The target is a SnoaL-like domain-containing protein.

Target sequence: MTGFRQAVEARDVAAIEATLAPDVVFRSPVAFRPYPGKAITAAILRGVLRVFEDFRYVREIGGDRDHALVFQARIGEVEVEGCDFLRLDEDGLVSELTVMVRPLSAAHALSEAMAAQFPQIQREATEA

Starting minibinder sequence: GDEEKAKKILKYLKETKQPTFIALFMNWAAYPLYEIAKKVGDKDLLKKHKEVMRKLNEEDVSDKEKLKLKKEMLSIIEKLIEKLKKQ

Computed backbone of the complex, before any changes:
């Protein structure tokens, strides 16, 4: 079980941030462009923790450096299923995080919910 | 409703000044704006929205281009709001 999974399951935002490489690249389920940087990635994850209800990891498939963490959650009445794809660097820190979600209605709900969180996400990313 | 949602997106985009955050926010707001544009039924605004998002997501988009695309998107959202007021 990855340190990232342990931190997320504990809802420990400081521990989550500690698992990220300084140059981590984040790939969102709703925007194709990757976003580099630990500060923005951590702020986005804090926002996701505020948005998702009943979040749980239900499966993990892993190798040496690559891990797929299948999760289930809810946004209001919208059921969300997705996967956190992690790549670890040589120091065991998350250097890539790609998130995918299903179905299309879940991606829409997430897009709206994260847009509503944006002022706080931006503040946290720039003040950290 | 849709008008209130568009007004919030307009406000947040106006307040977002750094190019990296402009691009991030525009991508997160793209789906709700696209759905509003479809409901408004203005084919020209829908086409403009799609073109702005296409350019924003080009691999080599510069910070200067992101600022230009922000201005174009603000104009699109303002027009969507005006059309929603008439409905």
């Amino acid at each position: 079980m990855t340190g990232f999974r342990q931190a997320v399951e504990a809802r420990d935002v400081a521990a989550i941030e500690a698992t990220l490489a300084p140059d981590v690249v984040f790939r969102s389920p709703v925007a194709f462009r990757p976003y580099p940087g630990k500060a923005i990635t951590a702020a986005i994850l804090r926002g996701v923790l505020r948005v998702f209800e009943d979040f749980r990891y239900v499966r993990e498939i892993g190798g040496d450096r690559d891990h797929a963490l299948v999760f289930q959650a809810r946004i209001g009445e919208v059921e969300v299923e997705g996967c956190d794809f992690l790549r670890l660097d040589e120091d065991g820190l998350v250097s890539e995080l790609t998130v995918m979600v299903r179905p299309l209605s879940a991606a829409h709900a997430l897009s709206e919910a994260m847009a509503a969180q944006f002022p706080q996400i931006q503040r946290e990313a720039t003040e950290a | 409703g849709d008008e209130e949602k568009a007004k919030k997106i307009l406000k947040y985009l106006k307040e977002t000044k750094q190019p990296t955050f402009i691009a991030l926010f525009m991508n997160w707001a793209a789906y709700p704006l696209y759905e509003i544009a479809k409901k408004v039924g203005d084919k020209d605004l829908l086409k403009k929205h799609k073109e702005v998002m296409r350019k924003l997501n080009e691999e080599d988009v510069s910070d200067k281009e992101k600022l230009k695309l922000k201005k174009e998107m603000l104009s699109i959202i303002e027009k969507l709001i005006e059309k929603l007021k008439k409905q």

Every structure and every effect on binding described here is a computational prediction, not a measurement.

The first variant changes the binder's phenylalanine 21 to tyrosine and alanine 29 to leucine, both in helix 2. It ranks lower than the starting design, which remains the incumbent. Phe21 lies against target Ile40, Phe118, Gln122, Ala125 and Thr126, while Ala29 only grazes target Ala115. The variant cannot be placed reliably on the target, so its contacts are unknown. A hydroxyl may be costly to bury at position 21, or leucine may crowd position 29, but the two effects cannot be separated.

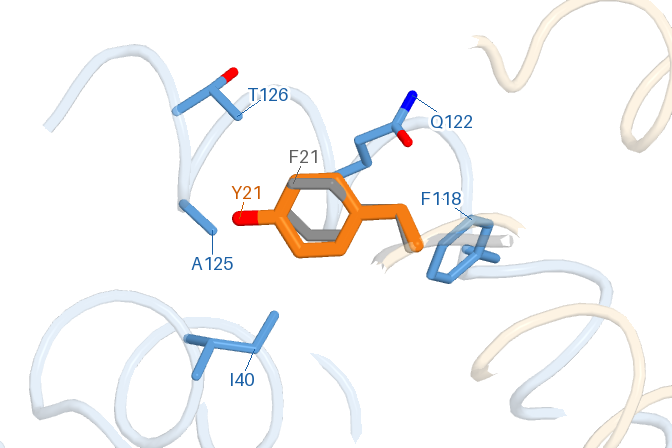
Phenylalanine 21 to tyrosine beside target Ile40, Phe118 and Gln122, with the old side chain gray, the new one orange and target residues blue. Here and below, any dashes link polar atoms that lie close in one sampled model; only those that persist from model to model count as bonds in the text.

Changing phenylalanine 25 to tryptophan and tryptophan 28 to methionine, again in helix 2, gives a far poorer predicted binder. In the incumbent, Trp28 spreads across target Val30, Ile44, Met114, Ala115, Phe118 and Ile121 and has a backbone hydrogen bond with Ser111. Binder Phe25 shares Ala115 and Phe118 with it. No dependable bound arrangement emerges for the variant. Methionine probably cannot cover this hydrophobic patch as an indole does, though the larger ring at position 25 may also interfere.

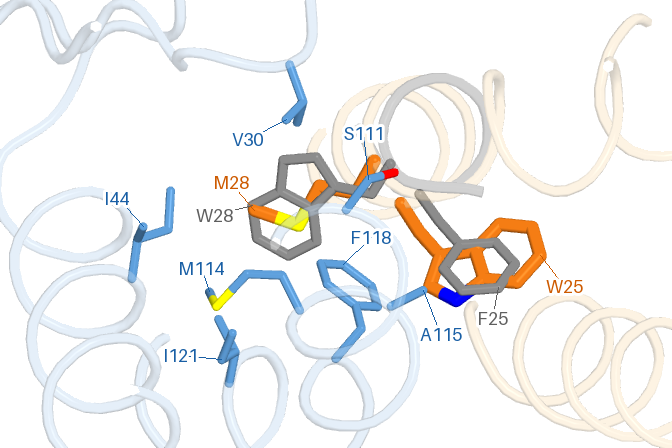
Tryptophan 28 to methionine and phenylalanine 25 to tryptophan, with target Met114, Ala115, Phe118 and their neighbors.

With glutamate 58 to lysine, in a binder loop, the ranking is essentially unchanged and the incumbent stays. Glu58 has no lasting contact with the target, whereas Lys58 makes a backbone hydrogen bond with target Arg33. A hydrogen bond at an interface often just replaces one to water, which may be why this one brings no evident benefit.

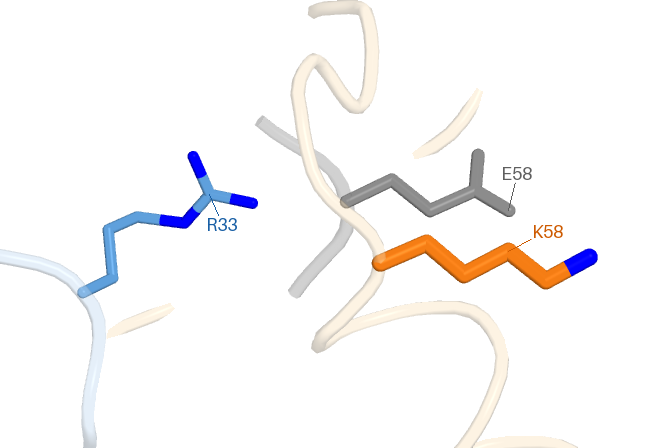
Glutamate 58 to lysine, shown with target Arg33.

The mutation of lysine 66 to isoleucine, in helix 4, ranks higher and gives a new incumbent. Lys66 makes no persistent contact, and Ile66 only brushes target Arg33. Elsewhere, binder Asn57 gains a hydrogen bond to the backbone of target Phe32, and binder Leu24 loses contact with target Phe118. Removing a positive charge near an arginine may let this part of the binder settle against the target loop, since the direct contact seems too light to explain the gain.

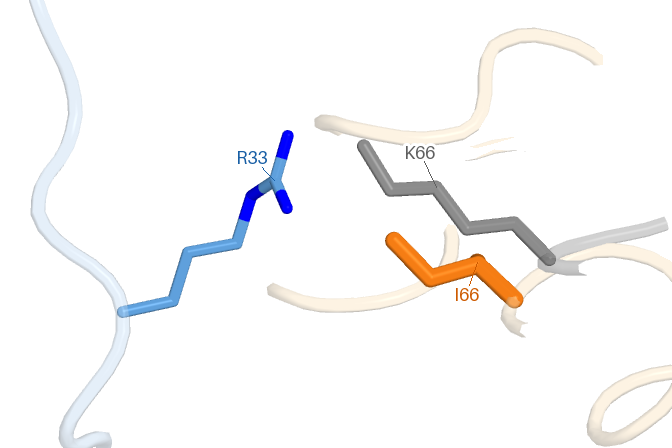
Lysine 66 to isoleucine, shown with target Arg33.

A variant carrying leucine 24 to phenylalanine and tryptophan 28 to arginine is predicted to bind much more weakly and is dropped. In the incumbent's helix 2, Leu24 touches target Tyr35 and Ile44, with a backbone hydrogen bond to Tyr35, and Trp28 covers the patch around target Met114 and Phe118. The variant's position on the target is uncertain. Putting a charged arginine against that nonpolar surface is a likely cause, although the phenylalanine may share the blame.

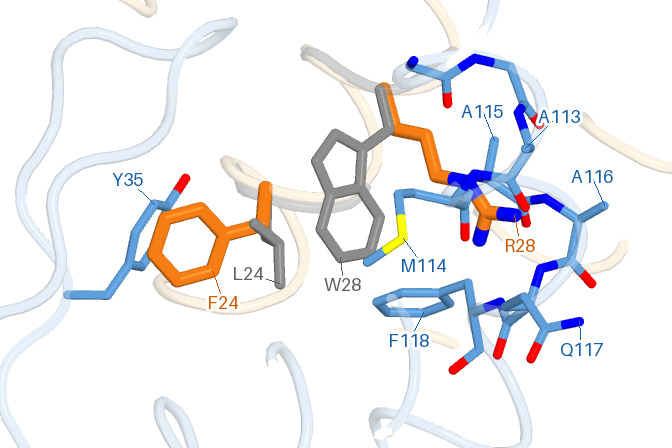
Tryptophan 28 to arginine and leucine 24 to phenylalanine, laid onto the earlier design's pose beside target Tyr35, Met114 and Phe118.

Combining leucine 24 to methionine with glutamate 35 to lysine yields a better predicted binder, and both mutations are carried forward. Met24 still touches target Tyr35 and Ile44 and also reaches Ile40 and Phe118, as a flexible, unbranched chain can. Farther along helix 2, Glu35 had no stable partner, but Lys35 forms a salt bridge with target Glu112. Binder Ile66 now rests on target Arg33, while binder Trp28 gives up its contact with Ile44 and its hydrogen bond with Ser111. Fuller packing, better charge pairing or both could account for the improvement.

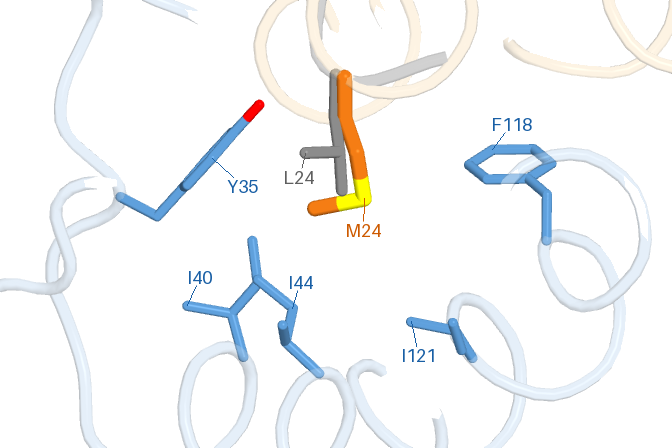
Leucine 24 to methionine among target Tyr35, Ile40, Ile44, Phe118 and Ile121.

The ranking falls steeply on changing phenylalanine 21 to isoleucine and methionine 24 to valine. Ile21 retains target Phe118 and Gln122 but loses Ile40, Ala125 and Thr126, and Val24 reaches only Tyr35. Other contacts shift: binder Thr16 gains a hydrogen bond to target Gln122, for example, and binder Asn57 loses its bond to Phe32. The two smaller, beta-branched side chains appear to leave the hydrophobic surface underfilled, and neither is kept.

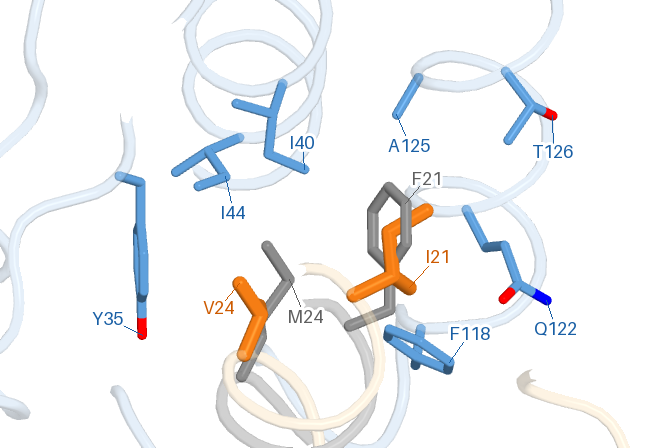
Phenylalanine 21 to isoleucine and methionine 24 to valine, with target Tyr35, Ile40, Phe118 and Gln122.

Methionine 24 to tyrosine, paired with glutamate 59 to aspartate, also ranks far below the incumbent. Tyr24 touches target Tyr35, Ile40 and Phe118 but misses Ile44. In the binder loop, Glu59 lay against target Phe32, a contact the shorter Asp59 does not hold. The hydrogen bond from binder Asn57 to Phe32 and the contact of binder Ile66 with Arg33 disappear too. The cost could come from a rigid, polar-tipped ring at position 24, a looser hold on the target loop, or both.

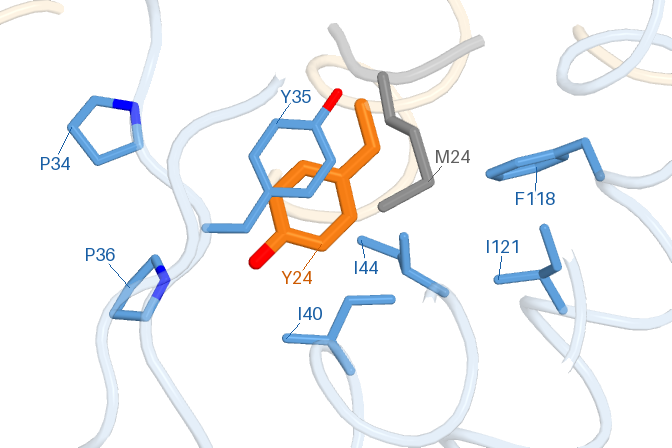
Methionine 24 to tyrosine among target Tyr35, Ile40, Ile44 and Phe118.

With threonine 20 to isoleucine and proline 32 to serine, the design is predicted to bind more tightly and becomes the incumbent. Thr20 touched only target Tyr35, whereas the nonpolar Ile20 adds Ile40. Pro32 rested against target Glu112, and Ser32 hydrogen bonds to it. Replacing proline also restores a backbone amide hydrogen within helix 2, which may steady the helix. Either mutation could be responsible for the gain, which comes despite binder Ile66 losing its packing against target Arg33.

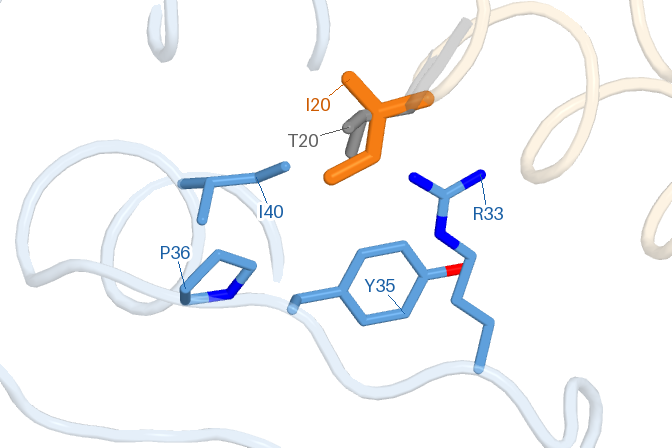
Threonine 20 to isoleucine beside target Arg33, Tyr35, Pro36 and Ile40.

Mutating tyrosine 31 to asparagine and lysine 35 to histidine, both in helix 2, makes a poorer predicted binder. Asn31 keeps the tyrosine's contact with target His108 and adds a hydrogen bond to Glu112, but His35 offers no steady contact in place of the lysine's salt bridge. The new hydrogen bond apparently does not repay the combined loss of an aromatic ring and a charge pair.

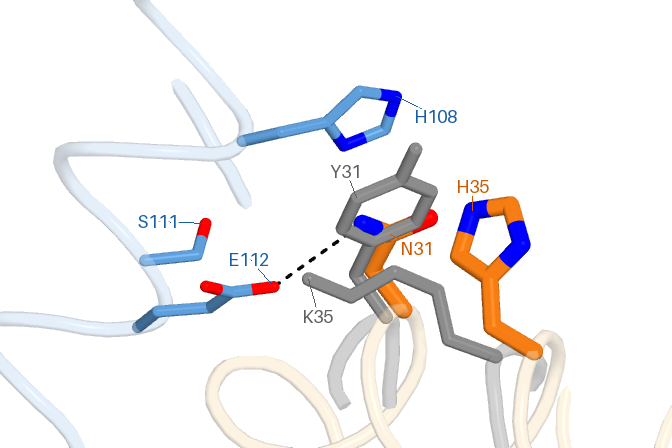
Tyrosine 31 to asparagine and lysine 35 to histidine, with target His108, Ser111 and Glu112.

A change of glutamine 18 to arginine ranks about level with the incumbent and is not adopted. From the loop before helix 2, either side chain makes only glancing contact with target Thr126. The added charge finds no partner, consistent with a position on the rim of the interface.

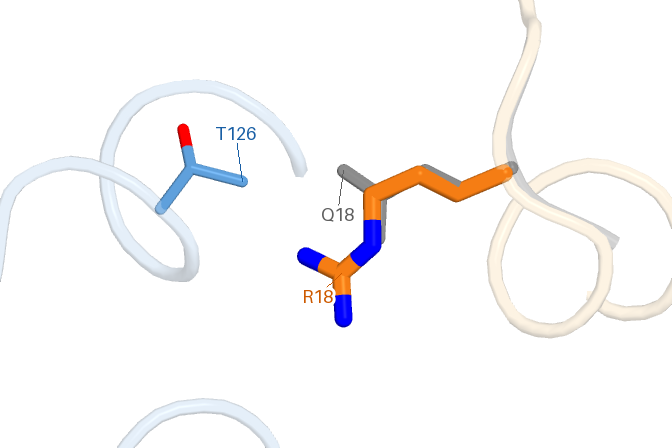
Glutamine 18 to arginine near target Thr126.

Tyrosine 31 to aspartate, on its own, lowers the ranking. Asp31 stays against target His108 and gains a hydrogen bond to it, while target Glu112 trades its salt bridge with binder Lys35 for one with binder Lys5. The aspartate offers less surface than the ring, and its negative charge may disturb the pairing around Glu112. The incumbent keeps Tyr31.

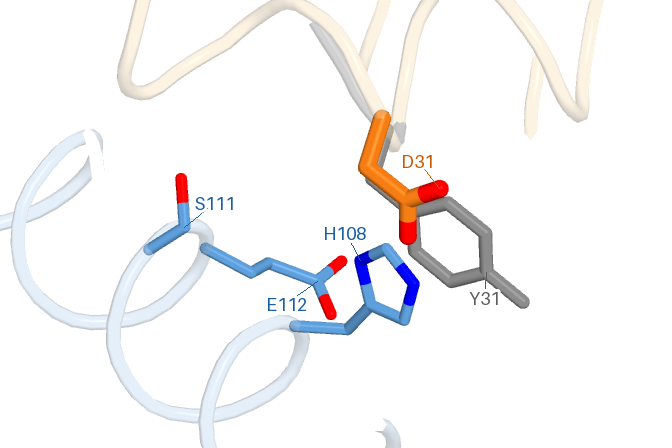
Tyrosine 31 to aspartate beside target His108, Ser111 and Glu112.

Predicted binding is much weaker for methionine 24 to phenylalanine together with aspartate 63 to glutamate. Phe24 holds target Tyr35, Ile44 and Phe118 but loses Ile40. In helix 4, Asp63 formed a salt bridge with target Arg33, which Glu63 fails to maintain despite having the same charge. Binder Glu59 also leaves target Phe32, although binder Trp28 regains its backbone hydrogen bond with Ser111. Side-chain geometry may matter at both mutated sites, but their shares of the loss are unresolved.

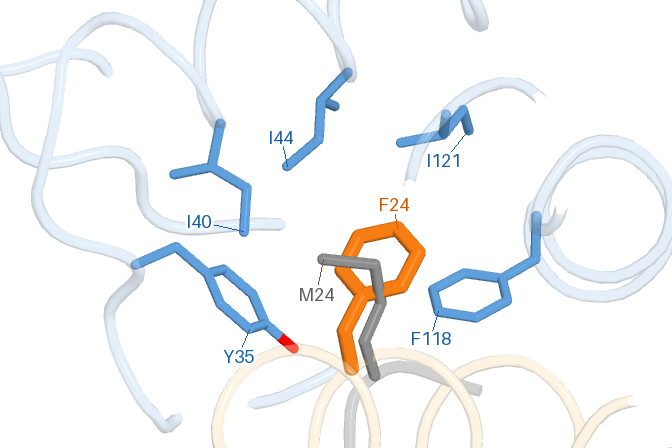
Methionine 24 to phenylalanine among target Tyr35, Ile40, Ile44 and Phe118.

The variant with tyrosine 31 to phenylalanine is a comparable predicted binder, so the incumbent stands. Phe31 lies against target His108 as Tyr31 does. Because only the hydroxyl is removed, the comparison suggests that this group contributes little.

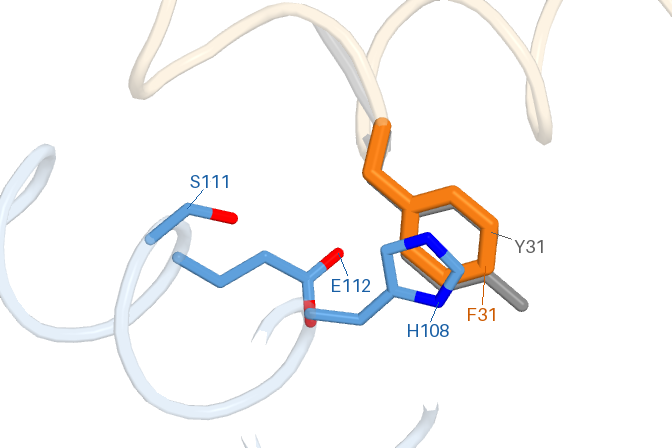
Tyrosine 31 to phenylalanine beside target His108, Ser111 and Glu112.

The single mutation of phenylalanine 21 to alanine ranks far lower. Where the ring spanned target Ile40, Phe118, Gln122, Ala125 and Thr126, the methyl group scarcely reaches Phe118 and Gln122. Other binder residues lose contacts as well, Ile20 with target Ile40 and Trp28 with target Ser111. Here the effect belongs to one position, and it suggests that Phe21 both fills its own site and helps seat the rest of helix 2.

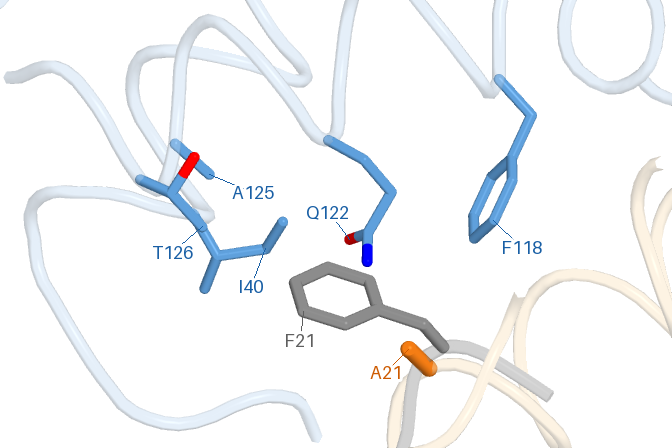
Phenylalanine 21 to alanine, with target Ile40, Phe118, Gln122, Ala125 and Thr126.

Changing phenylalanine 25 to leucine leaves predicted binding about the same, and the mutation is not carried forward. Leu25 gives up target Ala115 but still touches Phe118. An aliphatic side chain of moderate size therefore seems sufficient here.

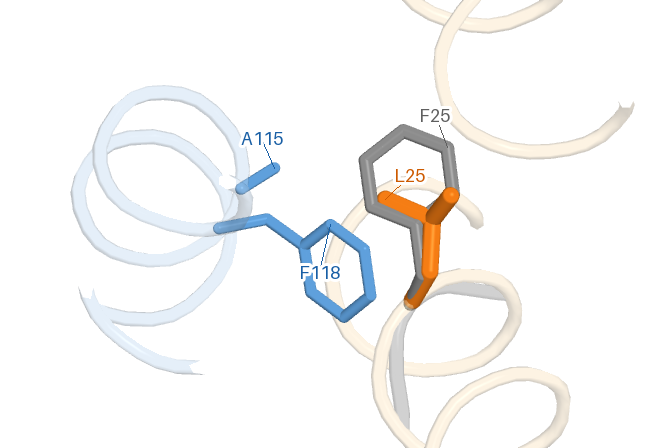
Phenylalanine 25 to leucine beside target Ala115 and Phe118.

Tyrosine 31 to leucine produces a far poorer predicted binder. Leu31 still touches target His108, so the contacts alone do not explain the drop. Since phenylalanine is tolerated here and aspartate is not, a reasonable inference is that the histidine favors a flat aromatic partner, though this leaves open why leucine fares worse than aspartate.

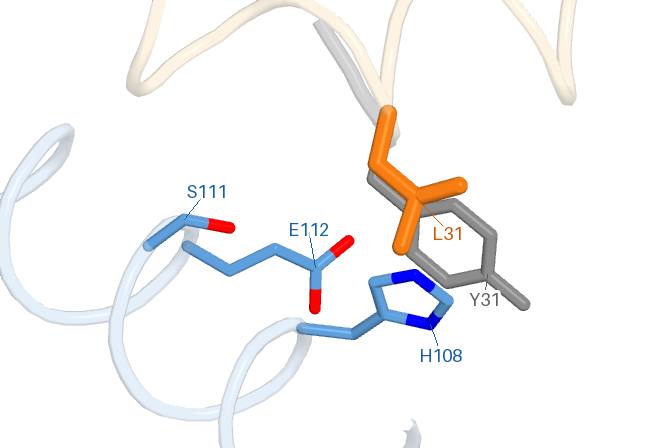
Tyrosine 31 to leucine beside target His108, Ser111 and Glu112.

The best design overall carries threonine 20 to isoleucine, leucine 24 to methionine, proline 32 to serine, glutamate 35 to lysine and lysine 66 to isoleucine. It ranks far higher than the starting design, and its interface is predicted with confidence.

Final sequence: GDEEKAKKILKYLKETKQPIFIAMFMNWAAYSLYKIAKKVGDKDLLKKHKEVMRKLNEEDVSDKEILKLKKEMLSIIEKLIEKLKKQ

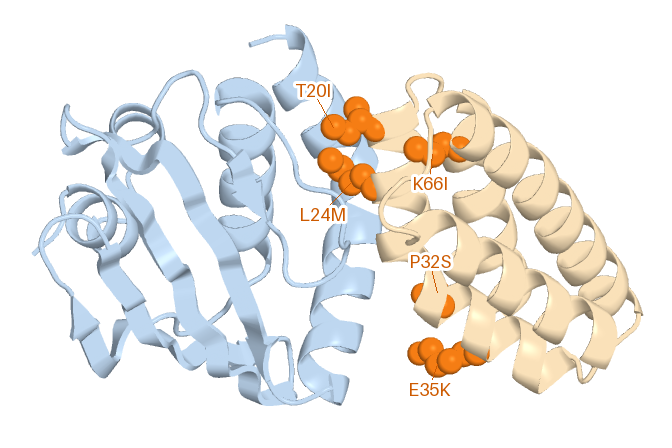
The final complex, with the target pale blue, the binder pale orange and the side chains that differ from the start as orange spheres.

Against this target, the predictions favor a helix that lays large nonpolar side chains across the surface around target Ile40, Met114 and Phe118. Binder Phe21 is the best-supported anchor of that surface. Trp28 appears to be another, although it was replaced only alongside other mutations. The higher-ranking designs complete the patch with flexible Met24 and nonpolar Ile20, while position 25 accepts phenylalanine or leucine. Binder position 31, facing target His108, does best with an aromatic ring, with or without a hydroxyl.

Around this core, the favored design complements the target's charges. Binder Ser32 and Lys35 meet target Glu112, and binder Asp63 pairs with target Arg33, with isoleucine preferred to lysine nearby at position 66. Binder Glu59 rests against target Phe32.

The predictions argue against cutting position 21 down to alanine or placing leucine or aspartate at position 31. On the less certain evidence of paired mutations, they also disfavor methionine or arginine at 28, valine or an aromatic ring at 24, and altering the length of the acidic side chains at 59 and 63. An extra hydrogen bond is not expected to make up for the loss of a well-fitted ring.